Substitutions in a minibinder against a DUF4286 family protein

The target is a DUF4286 family protein from Flavobacteriales.

Target sequence: MFIYNVTINVEDSIHEKWKKWMIEIHIPEVLETGCFLESRFSQVIVKEESGTTYSIQYLYNDKEDFKVYEQLYAEELRNKTEDLFGGKYVAFRTTLDIIDIKNKKSL

Starting binder: NKANKVVIIGGVSVNISEDDLEEAVDFILDKVDDGISEDDLIKAVKKLAKKKGFSKRQTKLVKLIARYIFRLYN

Co-folded model of the target and the binder:
Amino acid sequence: MFIYNVTINVEDSIHEKWKKWMIEIHIPEVLETGCFLESRFSQVIVKEESGTTYSIQYLYNDKEDFKVYEQLYAEELRNKTEDLFGGKYVAFRTTLDIIDIKNKKSL
Amino acid sequence: NKANKVVIIGGVSVNISEDDLEEAVDFILDKVDDGISEDDLIKAVKKLAKKKGFSKRQTKLVKLIARYIFRLYN
């Protein structure tokens, strides 16, 4: 299993509108593609020069699910963000390969 | 260097050439391998950005990436 991670810093001027839109519209739209199993939307707790940094992590089963997302949906969904908030954020994307998951009941 | 530290950065929200992005990421990885502090890394990235003529948004992106990479390995 894998994680698609989006790291984004948003300017104060769009912060509340962007956060509401992320929770109510954008993250649901990403999940509606059927490419991801779940999402986690977290604020990154760090020293900031400006704005606020967030991490959005989408869980997916295999590389083919992410390949479908990138080929069919990613550009359109990123363009929606740019159309609404263009110039007021910076973002980049990484992928993680999940090596192991522990919980206190799996021991 | 001593670690096969590989970070694949993609899907950037700022217009930046692949060559400039790769150079910035490689610069950051080299500095992190050398044991730089986070504050000194950001200073070094600001100097690189100025030397390369990066825009304000390009500089902000590369600083965000630098903090991400630093925390991944520290």

Nothing here is measured in a lab; structures and outcomes alike are computed predictions.

The first step gives the binder isoleucine in place of Val14, glutamine in place of Leu61 and arginine in place of Lys63, and it ranks far lower than the start. Position 14, in a loop, loses the target's Val90, and position 61, in helix 3, leaves the target's Phe92. The binder's Ser13 also loses its hydrogen bonds to the target's Ala91, suggesting a loosened loop.

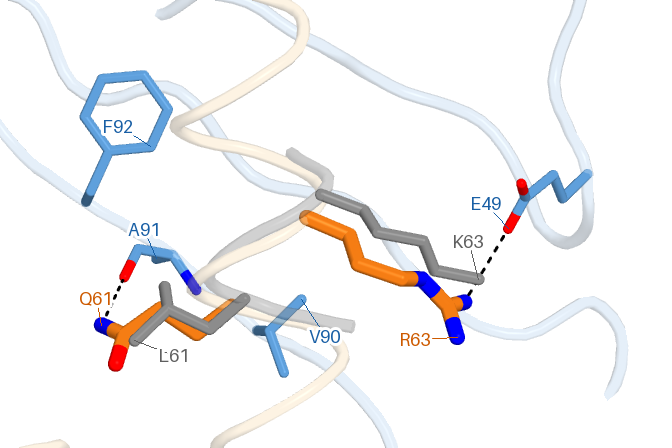
Glutamine in place of Leu61 and arginine in place of Lys63 near the target's Glu49, Val90 and Phe92, with old side chains gray, new ones orange and target residues blue. Here and below, any dashes link polar atoms that lie close in one sampled model; only those that persist from model to model count as bonds in the text.

Still on the starting binder, leucine in place of Gly10, methionine in place of Arg57 and tyrosine in place of Lys63 come out ahead in the prediction. Gly10 offers only a backbone hydrogen bond to the target's Arg93; leucine keeps it and packs against the target's Tyr4, Phe66 and Arg93 through Thr95. That added burial plausibly outweighs the polar contacts given up at 57 and 63. All three substitutions carry forward into the current lead.

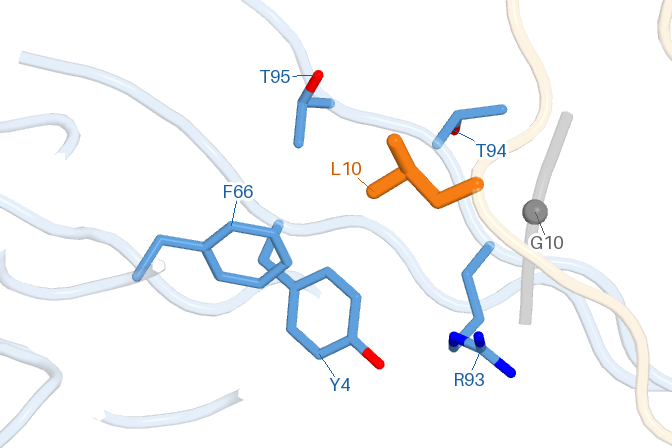
Leucine in place of Gly10, with the target's Tyr4, Phe66 and Arg93.

Tryptophan in place of Leu64, leucine in place of Ile65 and tyrosine in place of Arg67, all in helix 3, make a much poorer predicted binder. Leu64 sits against the target's Thr7, Ile8, Asn9, Thr53, Val90 and Phe92. Tryptophan trades Thr53 for Ala91 and may fit less snugly, while position 67 forfeits its salt bridge to the target's Glu49.

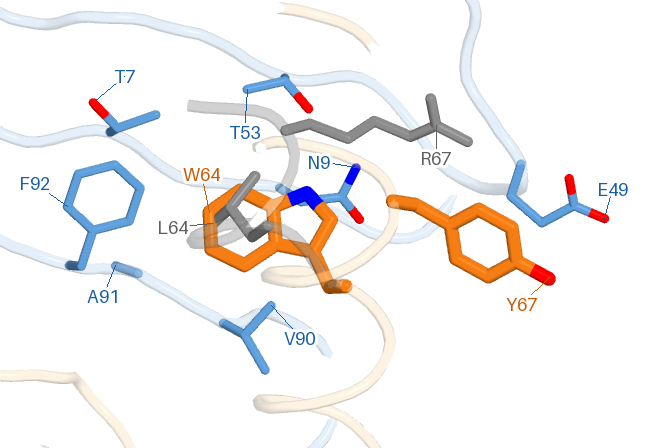
Tryptophan in place of Leu64 and tyrosine in place of Arg67, with the target's Glu49, Thr53 and Phe92.

The next step, alanine in place of Gly11, glutamate in place of Lys60 and methionine in place of Leu61, is computed to be strongly unfavorable. Positions 11 and 61 keep their contacts. The likelier culprit is the charge reversal at 60, which removes a salt bridge and sets an acid near the target's Glu11.

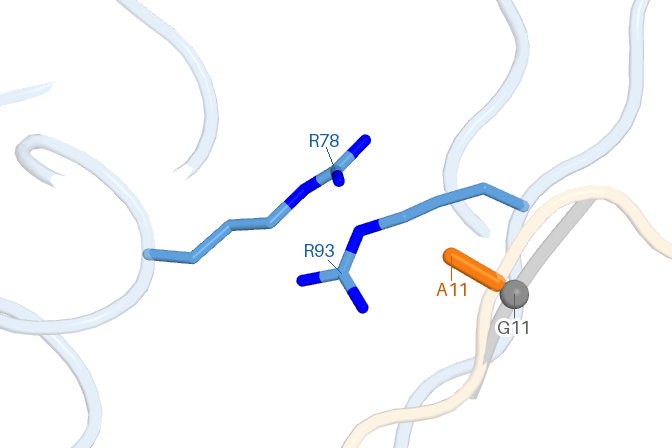
Alanine in place of Gly11, with the target's Arg78 and Arg93.

With methionine in place of Leu64, valine in place of Ile65 and phenylalanine in place of Tyr68, the binder falls far behind in the prediction. All still touch the target's Phe92, although position 64 loses the target's Thr53 and the binder's Lys60 changes partners. Such modest shifts do not readily explain so large a drop.

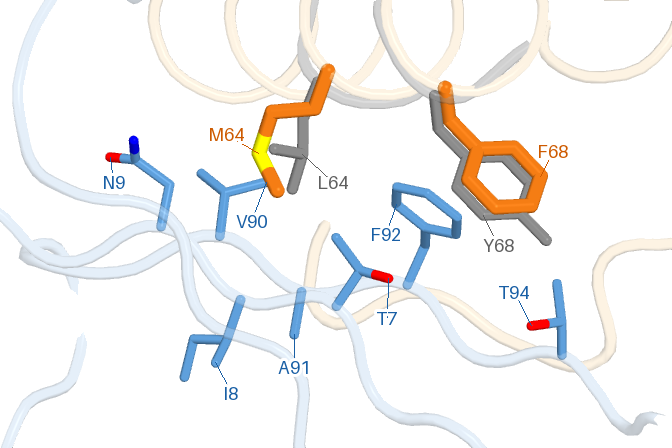
Methionine in place of Leu64 and phenylalanine in place of Tyr68, with the target's Thr7, Phe92 and Thr94.

Lysine in place of Ile9, alanine in place of Met57 and glutamine in place of Lys60 rank far lower. Position 9 leaves the target's Phe92, position 57 leaves its Gly87, and neutral glutamine replaces the salt bridge to its Glu11 with a hydrogen bond to its Asn9. The binder's Leu10 also loses its backbone bond, so the damage seems widespread.

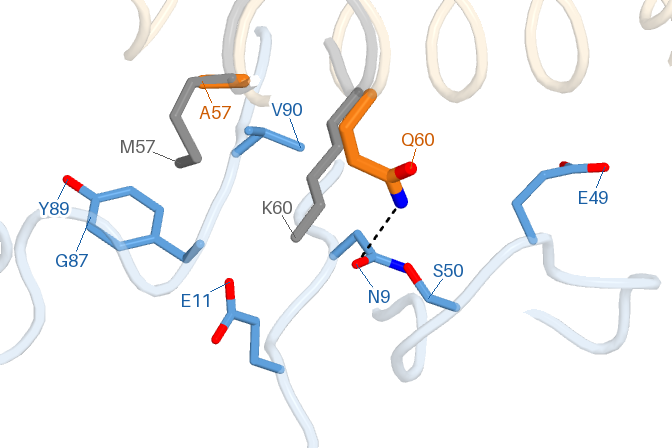
Glutamine in place of Lys60 and alanine in place of Met57, with the target's Asn9, Glu11 and Gly87.

Glutamate in place of Ile9, aspartate in place of Gly11 and phenylalanine in place of Leu64 are computed to be very unfavorable. The complex is too uncertain to read contacts from. A charge where Ile9 covered the target's Phe92 could be costly, as could a rigid ring at 64.

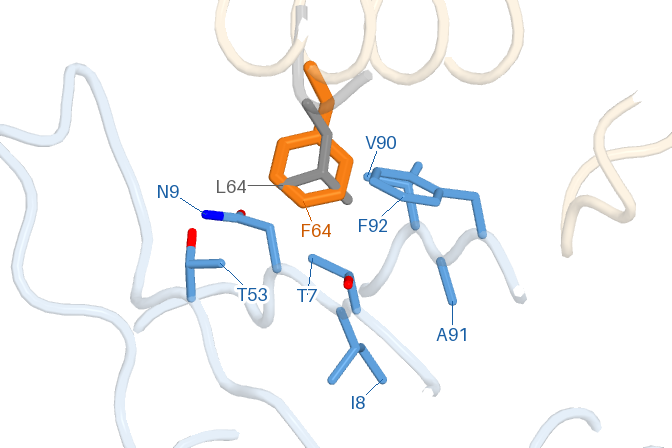
Phenylalanine in place of Leu64, with the target's Thr7, Val90 and Phe92.

In the binder's loop, glutamine in place of Leu10, glutamine in place of Gly11 and phenylalanine in place of Val14 give a much poorer predicted binder. Gln11 gains contacts with the target's Arg78 and Arg93, but Gln10 loses its Tyr4 and Phe66, and Phe14 loses its Val90. The lost nonpolar packing presumably dominates.

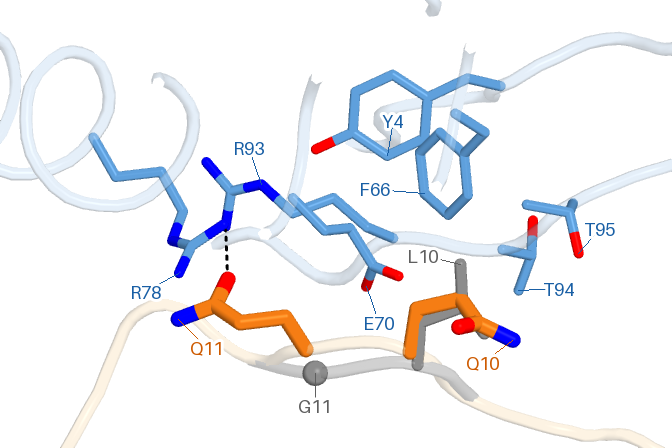
Glutamine in place of both Leu10 and Gly11, with the target's Phe66, Arg78 and Arg93.

Alanine in place of Gly11, lysine in place of Ile65 and tyrosine in place of Arg71 come out far behind in the prediction, with no reliable placement of the binder. Alanine has already proved compatible with the backbone bond at 11, so I would sooner suspect the charge at 65, where isoleucine rested on the target's Phe92.

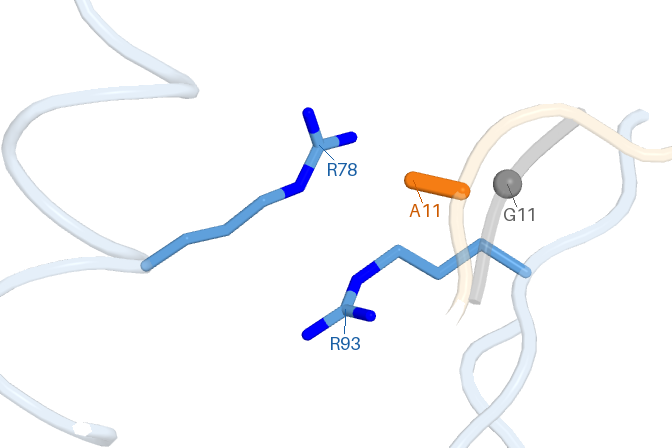
Alanine in place of Gly11, beside the target's Arg78 and Arg93.

Arginine in place of Asp39 and valine in place of Ile42, in helix 2, together with proline in place of Leu61, rank far lower. Reversing the charge at 39 ends a salt bridge to the target's Lys47. Pro61 still touches the target's Val90, but proline lacks an amide hydrogen and may distort helix 3.

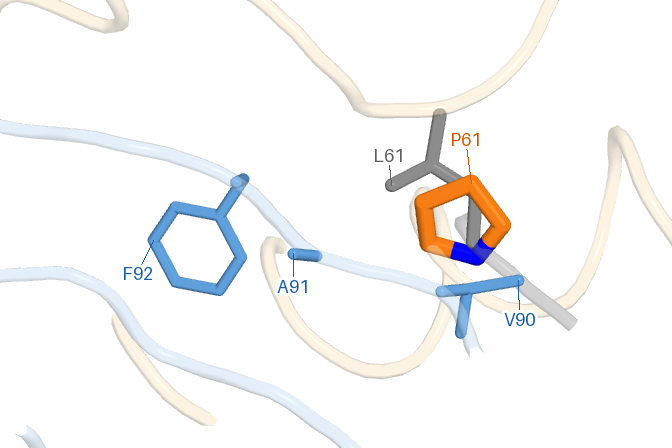
Proline in place of Leu61, with the target's Val90, Ala91 and Phe92.

A step with glutamine in place of Leu10, tyrosine in place of Val14 and asparagine in place of Ile42 is computed to be strongly unfavorable. Gln10 keeps most of leucine's contacts, missing only the target's Tyr4. Tyr14, like the other larger residues tried there, loses the target's Val90, which suggests that valine is the right size.

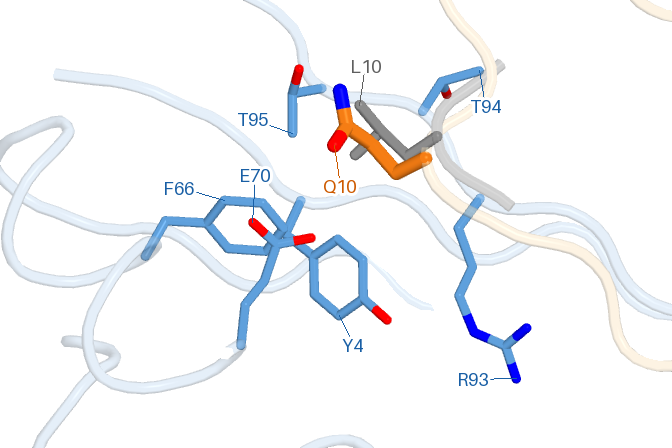
Glutamine in place of Leu10, with the target's Tyr4, Phe66 and Arg93.

Phenylalanine in place of Leu10, arginine in place of Leu64 and methionine in place of Arg71 yield a far poorer predicted binder, with no dependable bound arrangement. Arginine at 64 is the natural suspect, since it would bury a charge against the target's Val90 and Phe92.

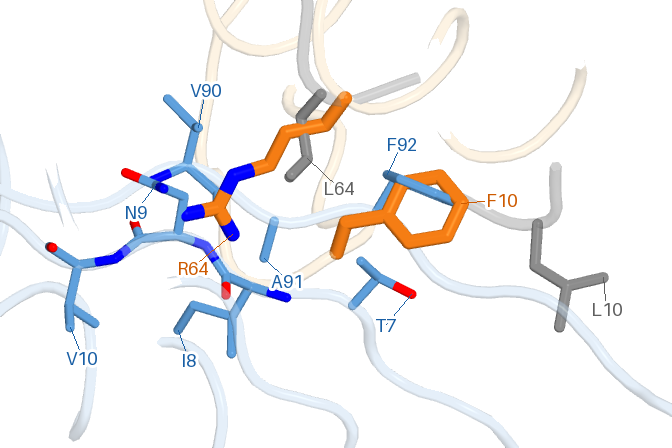
Arginine in place of Leu64 and phenylalanine in place of Leu10, laid onto the current lead's pose, with the target's Asn9, Val90 and Phe92.

Phenylalanine in place of Leu10, leucine in place of Val12 and phenylalanine in place of Arg67 rank about level with the current lead, which is retained. Phe10 reproduces leucine's contacts and Leu12 stays on the target's Phe92, so the loop evidently has room here. Position 67 loses its hold on the target's Lys47 and Glu49, at no apparent net cost.

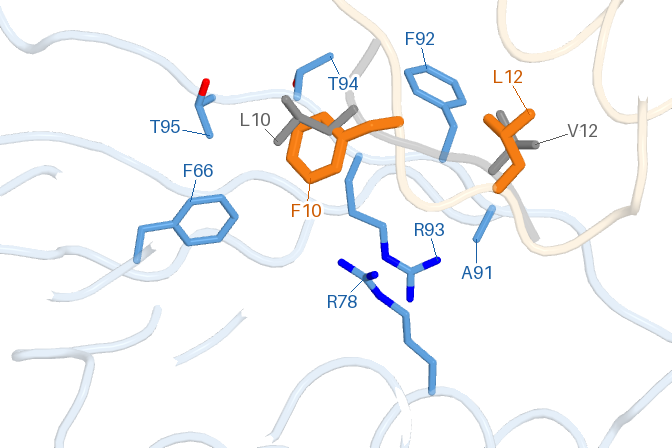
Phenylalanine in place of Leu10 and leucine in place of Val12, with the target's Phe66, Phe92 and Arg93.

Phenylalanine in place of Tyr63, alanine in place of Tyr68 and lysine in place of Arg71 come out behind in the prediction. Each keeps its target partner, respectively Glu49, Phe92 and Val46, so the pairings do not explain the result. Alanine may simply cover less of that phenylalanine than a ring does.

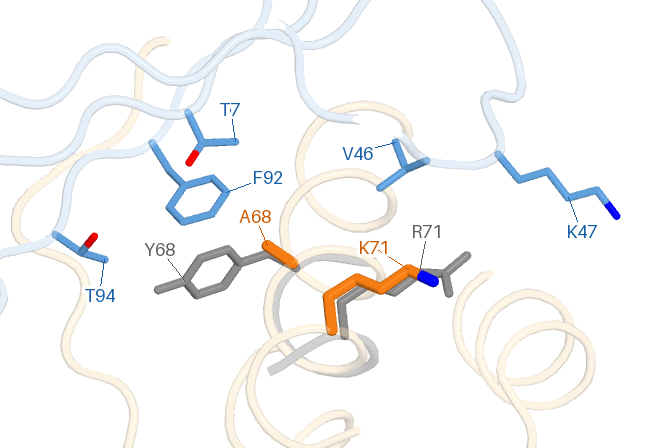
Alanine in place of Tyr68 and lysine in place of Arg71, with the target's Val46, Phe92 and Thr94.

With glutamate in place of Ser13, arginine in place of Tyr63 and asparagine in place of Leu64, the design ranks far lower and has no trustworthy position on the target. Asparagine is a polar group at a largely nonpolar site, and glutamate may crowd the spot where Ser13 hydrogen bonds to the backbone of the target's Ala91.

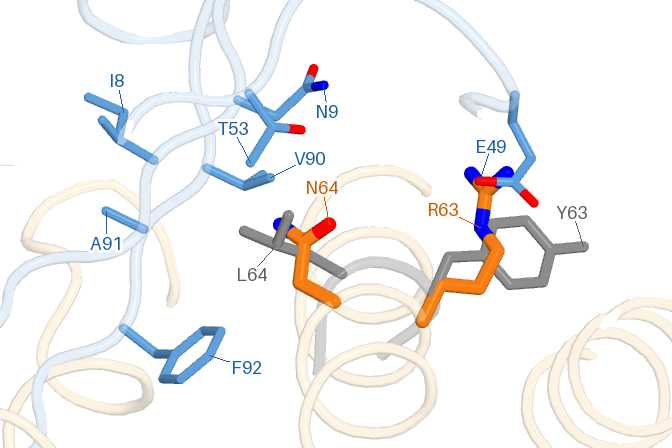
Asparagine in place of Leu64 and arginine in place of Tyr63, laid onto the current lead's pose, with the target's Glu49, Val90 and Phe92.

Tyrosine in place of Gly11, glycine in place of Ala66 and lysine in place of Leu72 are computed to be favorable and become part of the current lead. Gly11 offered only a backbone bond, whereas tyrosine packs against the target's Arg78 and Arg93. Gln11 reached them too, but an aromatic face may suit arginines better. Gly66 makes no lasting contact and Lys72 only grazes the target's Leu96, so tyrosine is the likely, though not isolated, contributor.

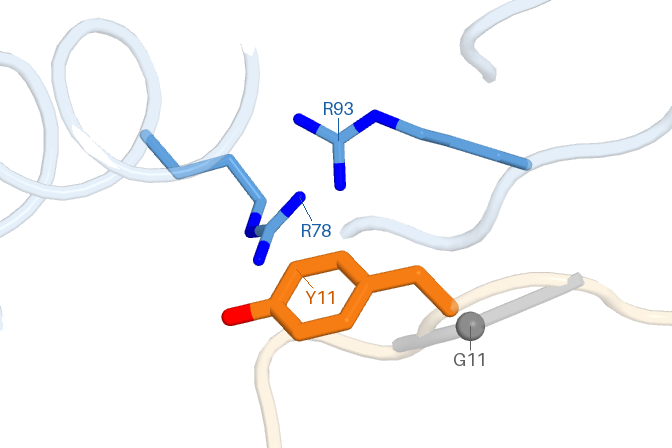
Tyrosine in place of Gly11, with the target's Arg78 and Arg93.

Leucine in place of Val7, valine in place of Ile42 and alanine in place of Arg71 make a much poorer predicted binder. Positions 7 and 42 remain marginal to the interface. The clearest local change is at 71, where alanine seems too short to reach the target's Val46 as arginine did.

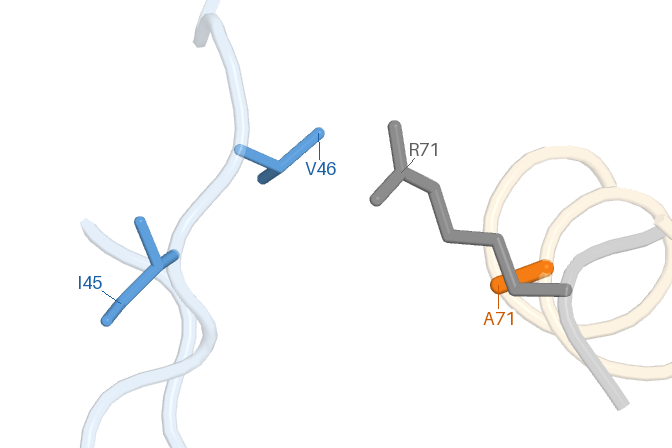
Alanine in place of Arg71, with the target's Ile45 and Val46.

Lysine in place of Ile42, tyrosine in place of Lys60 and tyrosine in place of Lys72 fall far behind in the prediction. Lys42 gains a salt bridge to the target's Glu49 and Tyr72 packs on its Leu96, yet Tyr60 loses its Val90 and the binder's Tyr63 and Leu64 shed contacts. Helix 3 may sit less well.

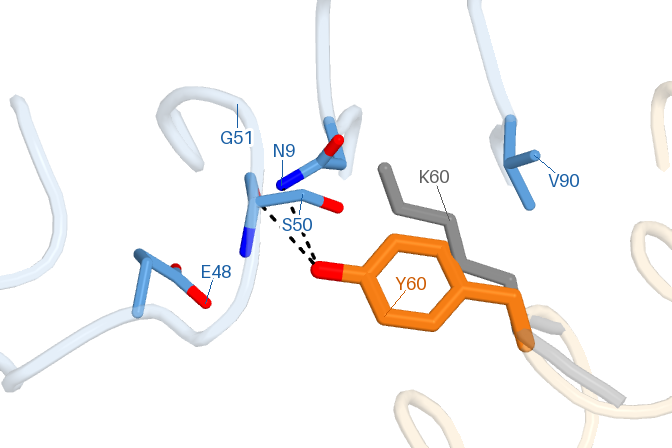
Tyrosine in place of Lys60, with the target's Asn9, Ser50 and Val90.

Lysine in place of Leu10, proline in place of Val12 and leucine in place of Ile42 give a better predicted binder and are carried forward. Lys10 gives up the target's Phe66 but keeps the backbone bond and packing with its Arg93, and adds a salt bridge to its Glu70 that neutral residues cannot make. Pro12 touches the target only lightly and may stiffen the loop; Leu42 makes no stable contact. The binder's Lys60 also returns to the target's Glu11, so credit cannot be assigned to one substitution.

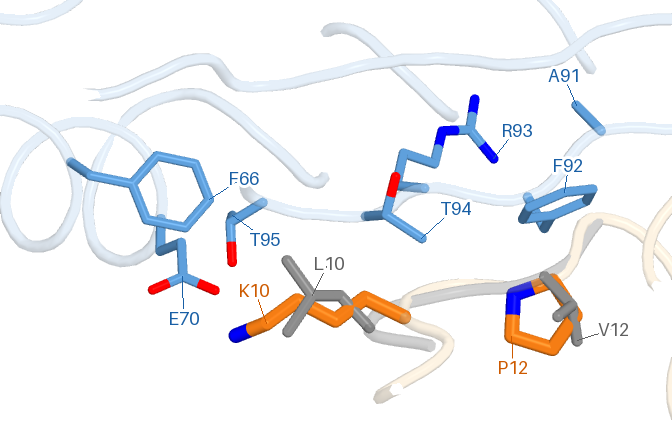
Lysine in place of Leu10 and proline in place of Val12, with the target's Glu70, Phe92 and Arg93.

That design is the best overall, ranking far higher than the start, with a confidently predicted interface.

Final binder: NKANKVVIIKYPSVNISEDDLEEAVDFILDKVDDGISEDDLLKAVKKLAKKKGFSKMQTKLVYLIGRYIFRKYN

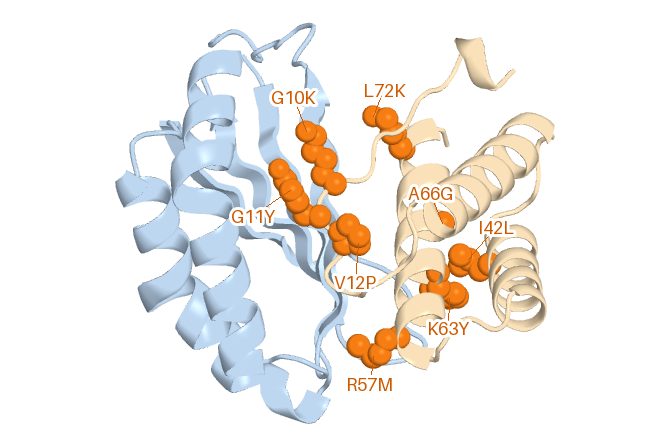
The whole final complex, with the target pale blue, the binder pale orange and side chains that differ from the start as orange spheres.

The predictions favor a binder that lays a loop along the target's Tyr89 to Arg93 strand and covers its Val90 and Phe92 with nonpolar side chains. In the loop, binder positions 10 and 13 supply backbone pairing, with serine at 13 and Ile9 and Val14 packing alongside. Position 10 accepts leucine or phenylalanine, and the best design has lysine there, reaching the target's Glu70. Tyrosine at 11 lies against the target's arginines and also hydrogen bonds to that glutamate.

On helix 3, the predictions favor leucine at 61 and 64, isoleucine at 65 and tyrosine at 68 over the nonpolar patch, lysine at 60 toward the target's Glu11, and arginine at 71 against its Val46. They disfavor charges at binder positions 9, 64 and 65, larger residues at 14, proline at 61, and every replacement tried for Lys60 or Leu64, even a conservative one at 64. Because substitutions always come in groups, each of these preferences remains an inference.